Minibinder mutations against a Ruminococcus Uma2 family endonuclease

Target sequence: MNNTAQNIPRMTAEEYFRQTAGTTQPQELLEGVIVDQAAPSIRHQSIVGALYSELRQFIKASGGSCRPFAAPTDVRLDDYNVVQPDVFITCDPNKLTEQYLDGAPDFVCEIVSSNRSDDYIRKLYLYQISGVREYWIIDPFQKRTLVYFFDEGNHPEIYTFDTPIPVRIWDGKLSITVEELEMR

Starting binder sequence: MLENVDFSKMSDEELEKFIIELYEKFEGDATEEDIKALYSFSLFLAKNKEAYRLLFKVMNRLNQ

In silico complex, binder last:
Amino acid sequence: MNNTAQNIPRMTAEEYFRQTAGTTQPQELLEGVIVDQAAPSIRHQSIVGALYSELRQFIKASGGSCRPFAAPTDVRLDDYNVVQPDVFITCDPNKLTEQYLDGAPDFVCEIVSSNRSDDYIRKLYLYQISGVREYWIIDPFQKRTLVYFFDEGNHPEIYTFDTPIPVRIWDGKLSITVEELEMR
Amino acid sequence: MLENVDFSKMSDEELEKFIIELYEKFEGDATEEDIKALYSFSLFLAKNKEAYRLLFKVMNRLNQ
């Protein structure tokens, strides 16, 4: 079983940041390979904005130290992985640099658009191994949201868009209903 | 997609085929059974760096 799978030339995160400084093309670095991102749809951006707004309102009202972000914001997961999650939250200010989050967010949400398999397959593994606590995949095509809370294991909860989803990093004190995000 | 597959006994060729099948399912209408199969696979990937790297190599190729 081992393998001898051929190595793809691998760029480090440090090289990636230097190479992409001064550019605006949406890109990620996945296991050392640059991956271009397609331009998002209006629907995608509407969900991102609404979700970000709900999360920010809750953080402000609760007085906590967590900070929310939306793409394009770089997150350096490790030496070979730099991602731009659609929405993320960090509750550890020591991870914030001037240019990127250095380490795993506490919460990540990806809204499926093109390259659907990346959110379900590659991002699941990356976020799990990197230390993300809660990972949401909002799929507007299948009209479902998968929620992984890695602190309690890897089995996802599957929600319809009309079902309130408790945000587990805050013990369900905030619930989000995806259908309501699209109406806002 | 089979829920009881023993990934540790698969050759690289068999793993690649499985990864391609997962990719196709999740580009389309993946079922709850497919989501369960992915969960089982994620447990294997957490313990097997060679399989993880193969996943990324194969998916980089498919996305290109």

The site centers on a target helix running from S117 to I129, which presents Y120, I121, L124 and Y125 beside the charged R122. It is flanked by target L30, E31 and V33, and by the strands and loops from Q142 to I158. The 64-residue binder meets this surface with three helices and a loop. All structures and binding outcomes here are computed rather than measured, and may be mistaken.

1. L43I, L45M and N63Q together leave predicted binding about the same, so the starting design stays. Binder Q63 keeps the hydrogen bond to target D118 and, being longer, also reaches R122. Binder M45 rests on target Y125 as leucine did, and I43 only grazes target N154. Binder E27 loses its packing against target R116.

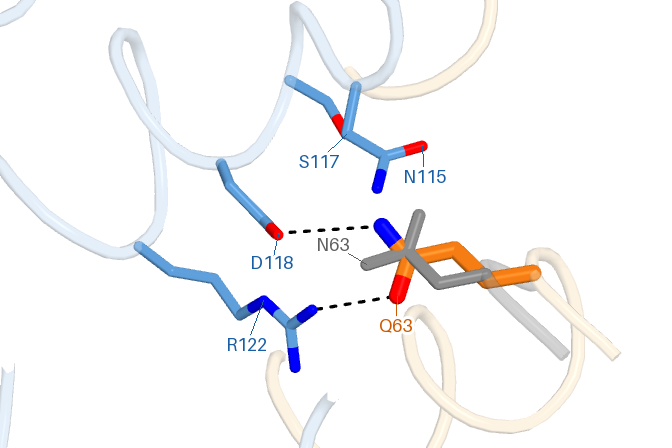
N63Q with target N115, S117, D118 and R122; close-ups show the old side chain in gray, the new one in orange and target residues in blue. Here and below, any dashes link polar atoms that lie close in one sampled model; some don't hold up in repeat predictions, and the text doesn't count them.

2. L38M is predicted to bind more tightly and is carried forward. In binder helix 2, leucine lay against target Y120, I121 and L124, while methionine keeps I121 and L124. Its flexible chain may fit this hydrophobic patch more comfortably. Binder Y39 also gains a hydrogen bond to the backbone of target N154, although helix 1 loses backbone bonds to target S117.

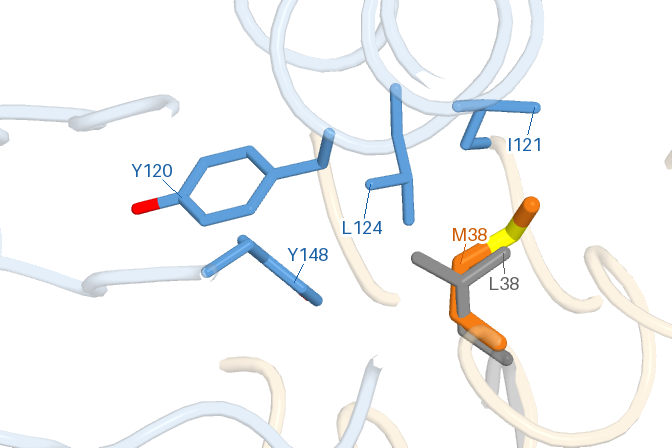
L38M with target Y120, I121, L124 and Y148.

3. L45A, A46F and Y52D give a far poorer predicted binder than the best design so far and are dropped. Binder A45 and D52 still contact target Y125, and F46 meets target I129, but position 52 loses target E31. A carboxylate near that glutamate, a smaller side chain at 45 or crowding at 46 could each be responsible.

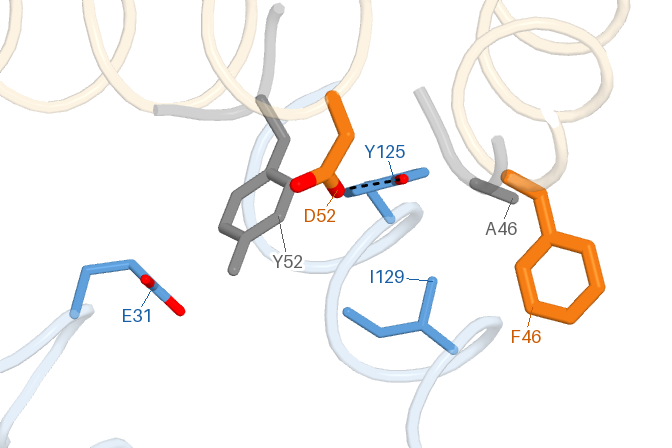
Y52D and A46F with target E31, Y125 and I129.

4. F26Y is expected to hurt greatly and is not kept. Both rings sit in binder helix 1 against target S117, Y120 and I121, so the contacts do not explain the size of the loss. The added hydroxyl may be buried without a hydrogen-bond partner.

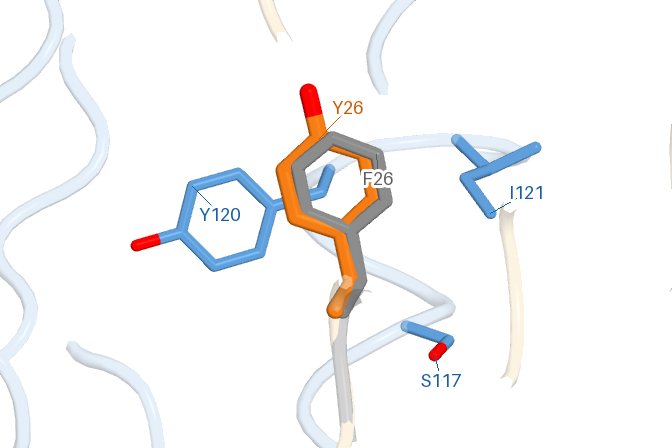
F26Y with target S117, Y120 and I121.

5. With L22I, E32P and L43P, predicted binding is weaker, and the variant is set aside. Binder I22 sits closer to target I121, but P32 loses target I158 and binder S42 loses target L124. Proline cannot donate a backbone hydrogen bond, so it may distort helix 2, particularly at the interior position 43.

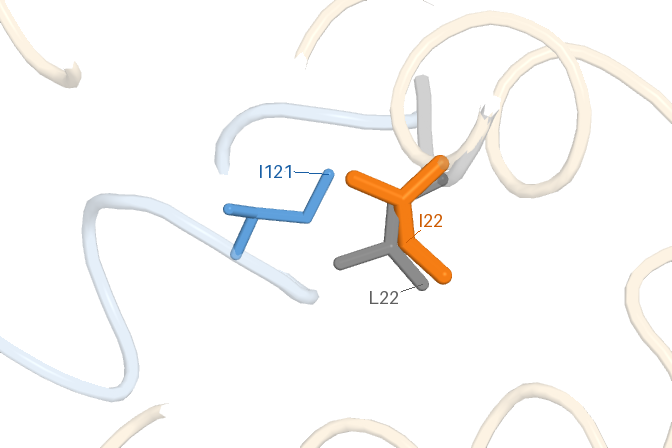
L22I with target I121.

6. The E32P and L55S variant is predicted to bind more weakly and is discarded. Here binder P32 keeps its contact with target I158, while the small, polar S55 in helix 3 no longer reaches target I121. Lost hydrophobic contact is a plausible cause, though the proline may contribute.

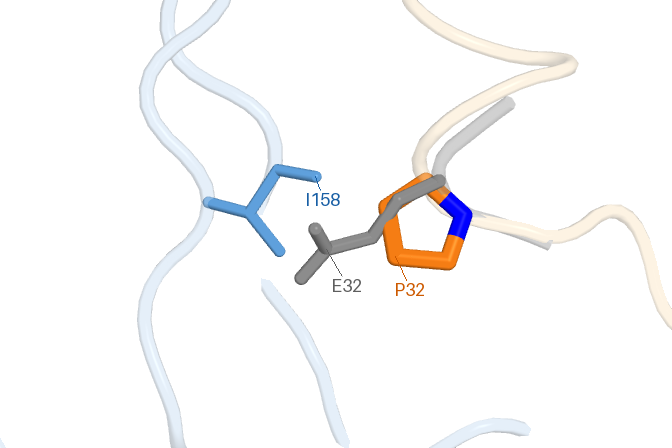
E32P with target I158.

7. L22M and R53K make little difference to predicted binding and are not kept. Binder M22 only brushes target I121, as leucine did. Binder R53 sat near the like charge of target R10, whereas K53 has no lasting contact, but relieving that pairing brings no evident benefit in this combination.

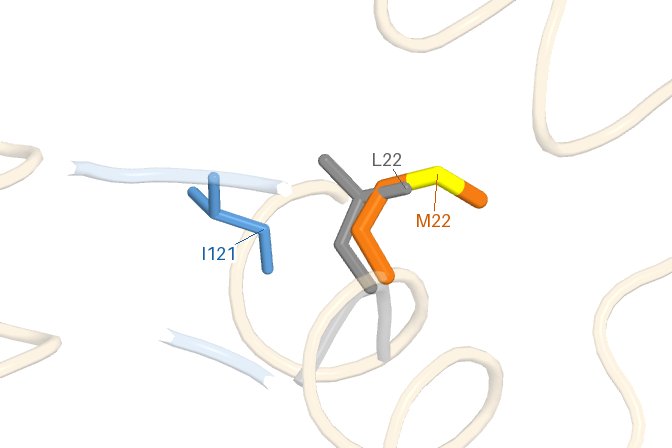
L22M with target I121.

8. K36H is expected neither to help nor to hurt, and the best design so far stays. This helix 2 side chain trades a glancing contact with target H155 for one with P156, probably too marginal to matter.

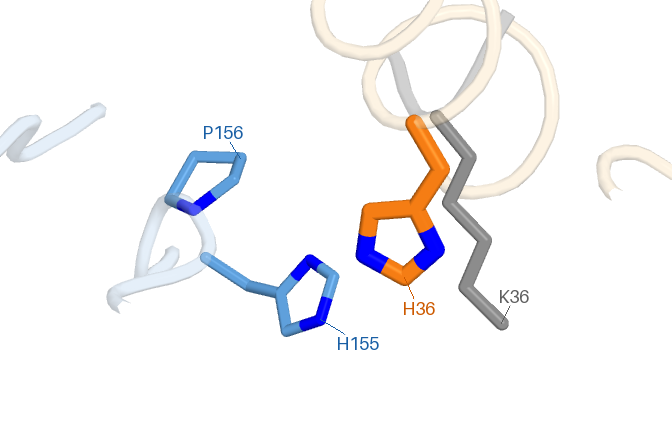
K36H with target H155 and P156.

9. N60D gives an equally good predicted binder and is not adopted. In helix 3, asparagine lay against target V33 and hydrogen-bonded to target R122. Aspartate forms a salt bridge with R122 but loses V33, and the two effects may cancel.

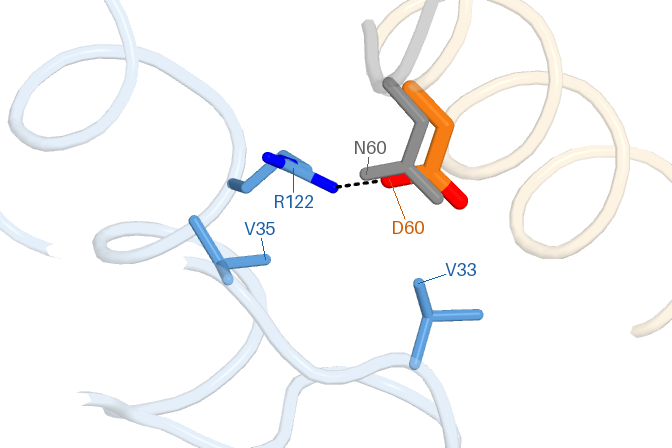
N60D with target V33, V35 and R122.

10. A46R, Y52F and N60D leave predicted binding essentially unchanged, so none is kept. Binder R46 reaches target Q128, D60 pairs with target R122, and F52 covers target E31 and Y125 without the hydroxyl. Losses elsewhere, including binder F56 against target L30, may offset the new contacts.

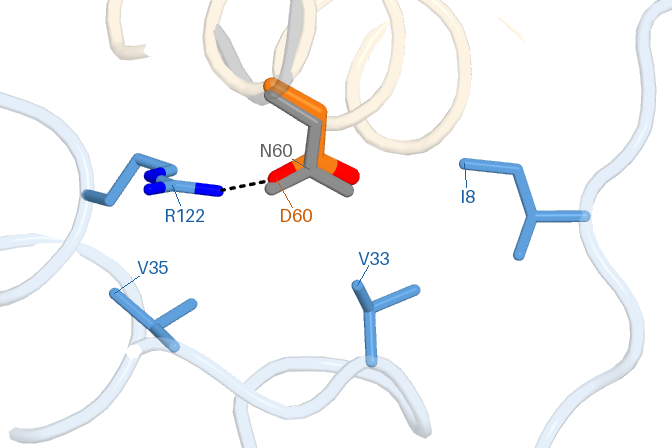
N60D with target I8, V33, V35 and R122.

11. Y23K, K36R and S40D make a better predicted binder and join L38M in the best design so far. Binder R36 lies against target H155, which lysine only skimmed, and D40 hydrogen-bonds to it where serine had no steady contact. Binder K23 touches target S117 more lightly than tyrosine did, and binder E27 loses hydrogen bonds to target R116 and S117. Closer engagement of the H155 loop may outweigh those losses, but no single mutation can be credited.

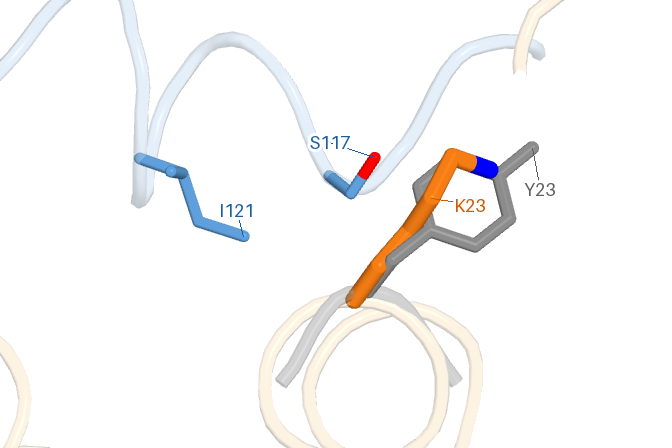
Y23K with target S117 and I121.

12. With Y52A and N60D, predicted binding is stronger, and both are carried forward. Binder A52 still contacts target Y125 despite losing the ring, and D60 turns a hydrogen bond with target R122 into a salt bridge. N60D alone was neutral in variant 9, which hints at a role for the smaller residue at 52. The background differs, however, and position 60 now has no contact with target V33 to lose.

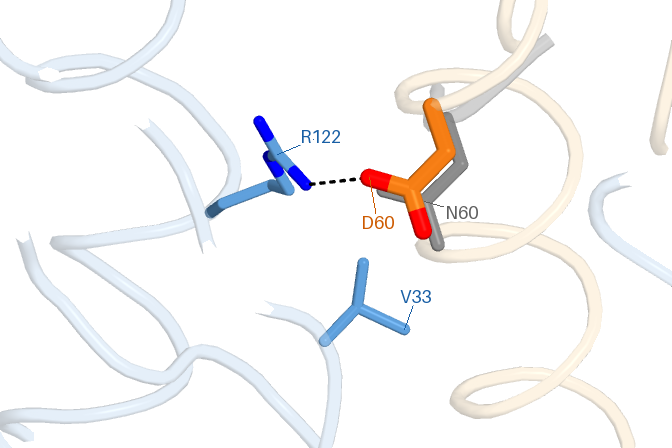
N60D with target V33 and R122.

13. K23E, E27Q and M59P are expected to hurt and are dropped. Binder E23 gains a salt bridge with target R122, and Q27 keeps the backbone hydrogen bond to target R116. However, P59 loses methionine's contacts with target I121 and R122, and binder D60 loses its salt bridge. Proline may both remove useful packing and disrupt helix 3.

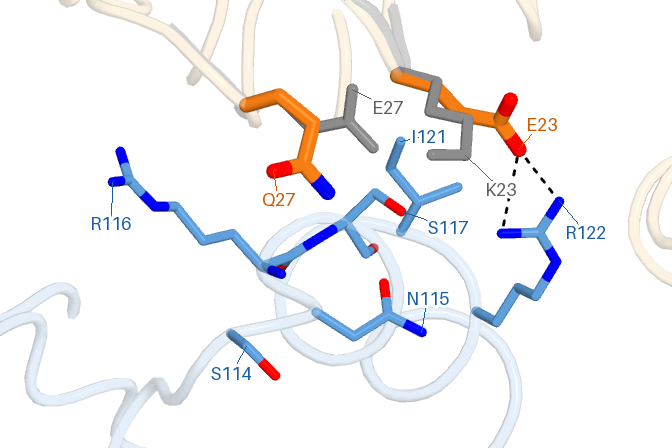
K23E and E27Q with target S114, N115, R116, S117, I121 and R122.

14. The D40N and L45M variant is predicted to bind about as tightly as the best design so far, which stays. Binder N40 loses the hydrogen bond to target H155, while M45 takes over leucine's contact with target Y125. This suggests that the bond from position 40 is not essential.

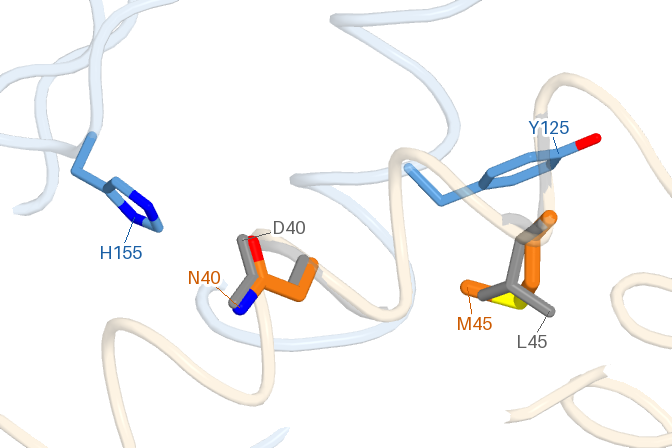
L45M and D40N with target Y125 and H155.

15. L55W is predicted to bind far more weakly and is rejected. Binder L55 contacted target I121, and tryptophan extends to R122 and Y125 as well. Wider contact need not mean a better fit, since the bulky ring may crowd the space between helix 3 and the target helix.

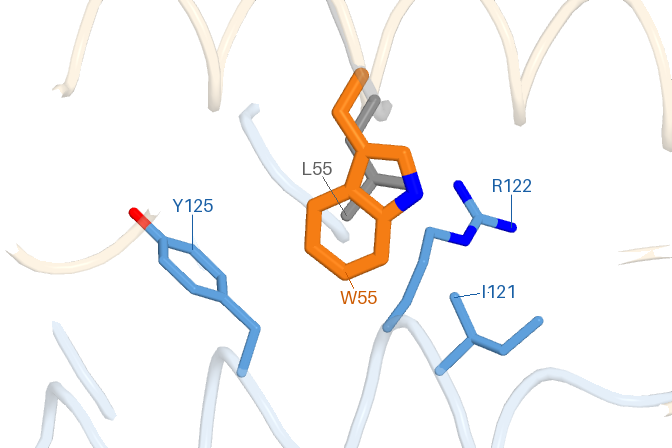
L55W with target I121, R122 and Y125.

16. R36S has little effect on predicted binding, so arginine stays. Binder S36 still hydrogen-bonds to target H155 without lying against it, which suggests that the long, charged side chain is dispensable.

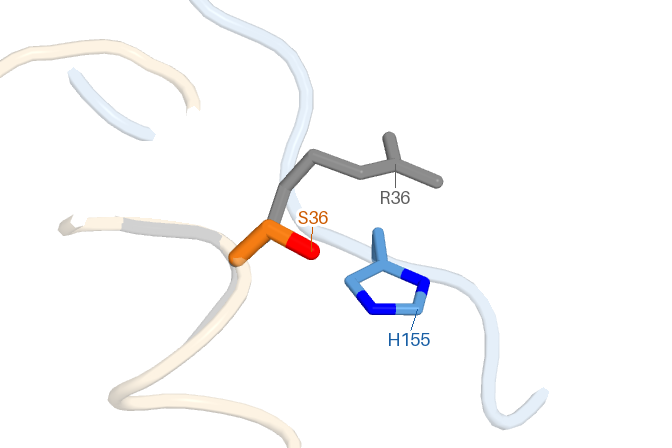
R36S with target H155.

17. A46V yields a comparable predicted binder and is not adopted. Binder A46 only grazed target Y125 and I129, whereas valine settles against Y125 and Q128. Added contact at this end of helix 2 seems to be worth little.

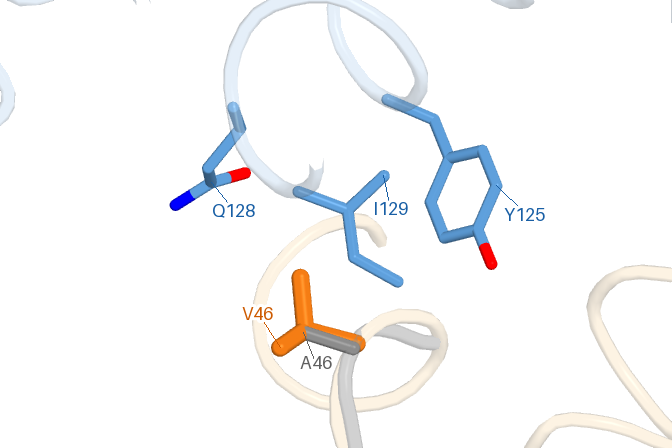
A46V with target Y125, Q128 and I129.

The best design overall is variant 12, which carries Y23K, K36R, L38M, S40D, Y52A and N60D. It is a far better predicted binder than the start, and its interface is modelled with confidence.

Final binder sequence: MLENVDFSKMSDEELEKFIIELKEKFEGDATEEDIRAMYDFSLFLAKNKEAARLLFKVMDRLNQ

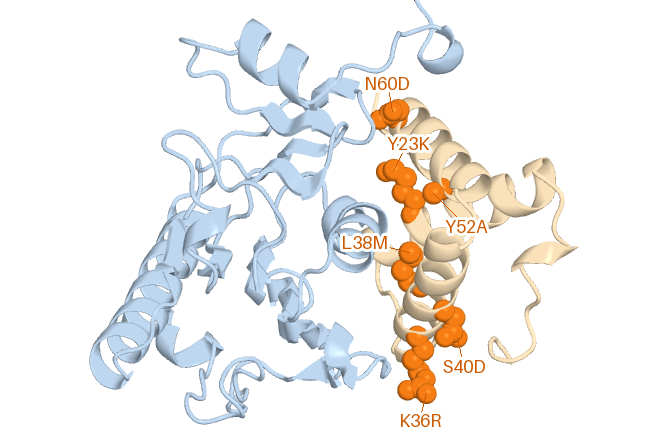
The whole final complex, with the target in pale blue, the binder in pale orange and side chains that differ from the start as orange spheres.

The predictions favor well-fitted nonpolar side chains over the target helix, especially around I121. On the binder, this means phenylalanine at 26, methionine at 38, leucine at 55 and probably methionine at 59. Leucine or methionine at 45 and an alanine at 52 suit target Y125. Binder I35 and Y39 cover the flank from target L146 to I158, and F56 spans target L30, E31 and the helix, though these three positions were never varied.

Around this core, the favored design places binder D60 against target R122, and hydrogen-bonding side chains at 36 and 40 beside target H155. These improved the prediction only in combination with other mutations, and positions 36 and 40 tolerate other polar residues. The binder backbone at 27, 28 and 30 adds hydrogen bonds to target R116, Q142 and R144.

The clearest things to avoid are tyrosine at binder position 26 and tryptophan at 55. Combined mutations also argue, less directly, against proline in the contacting helices, serine at 55, and the trio L45A, A46F and Y52D.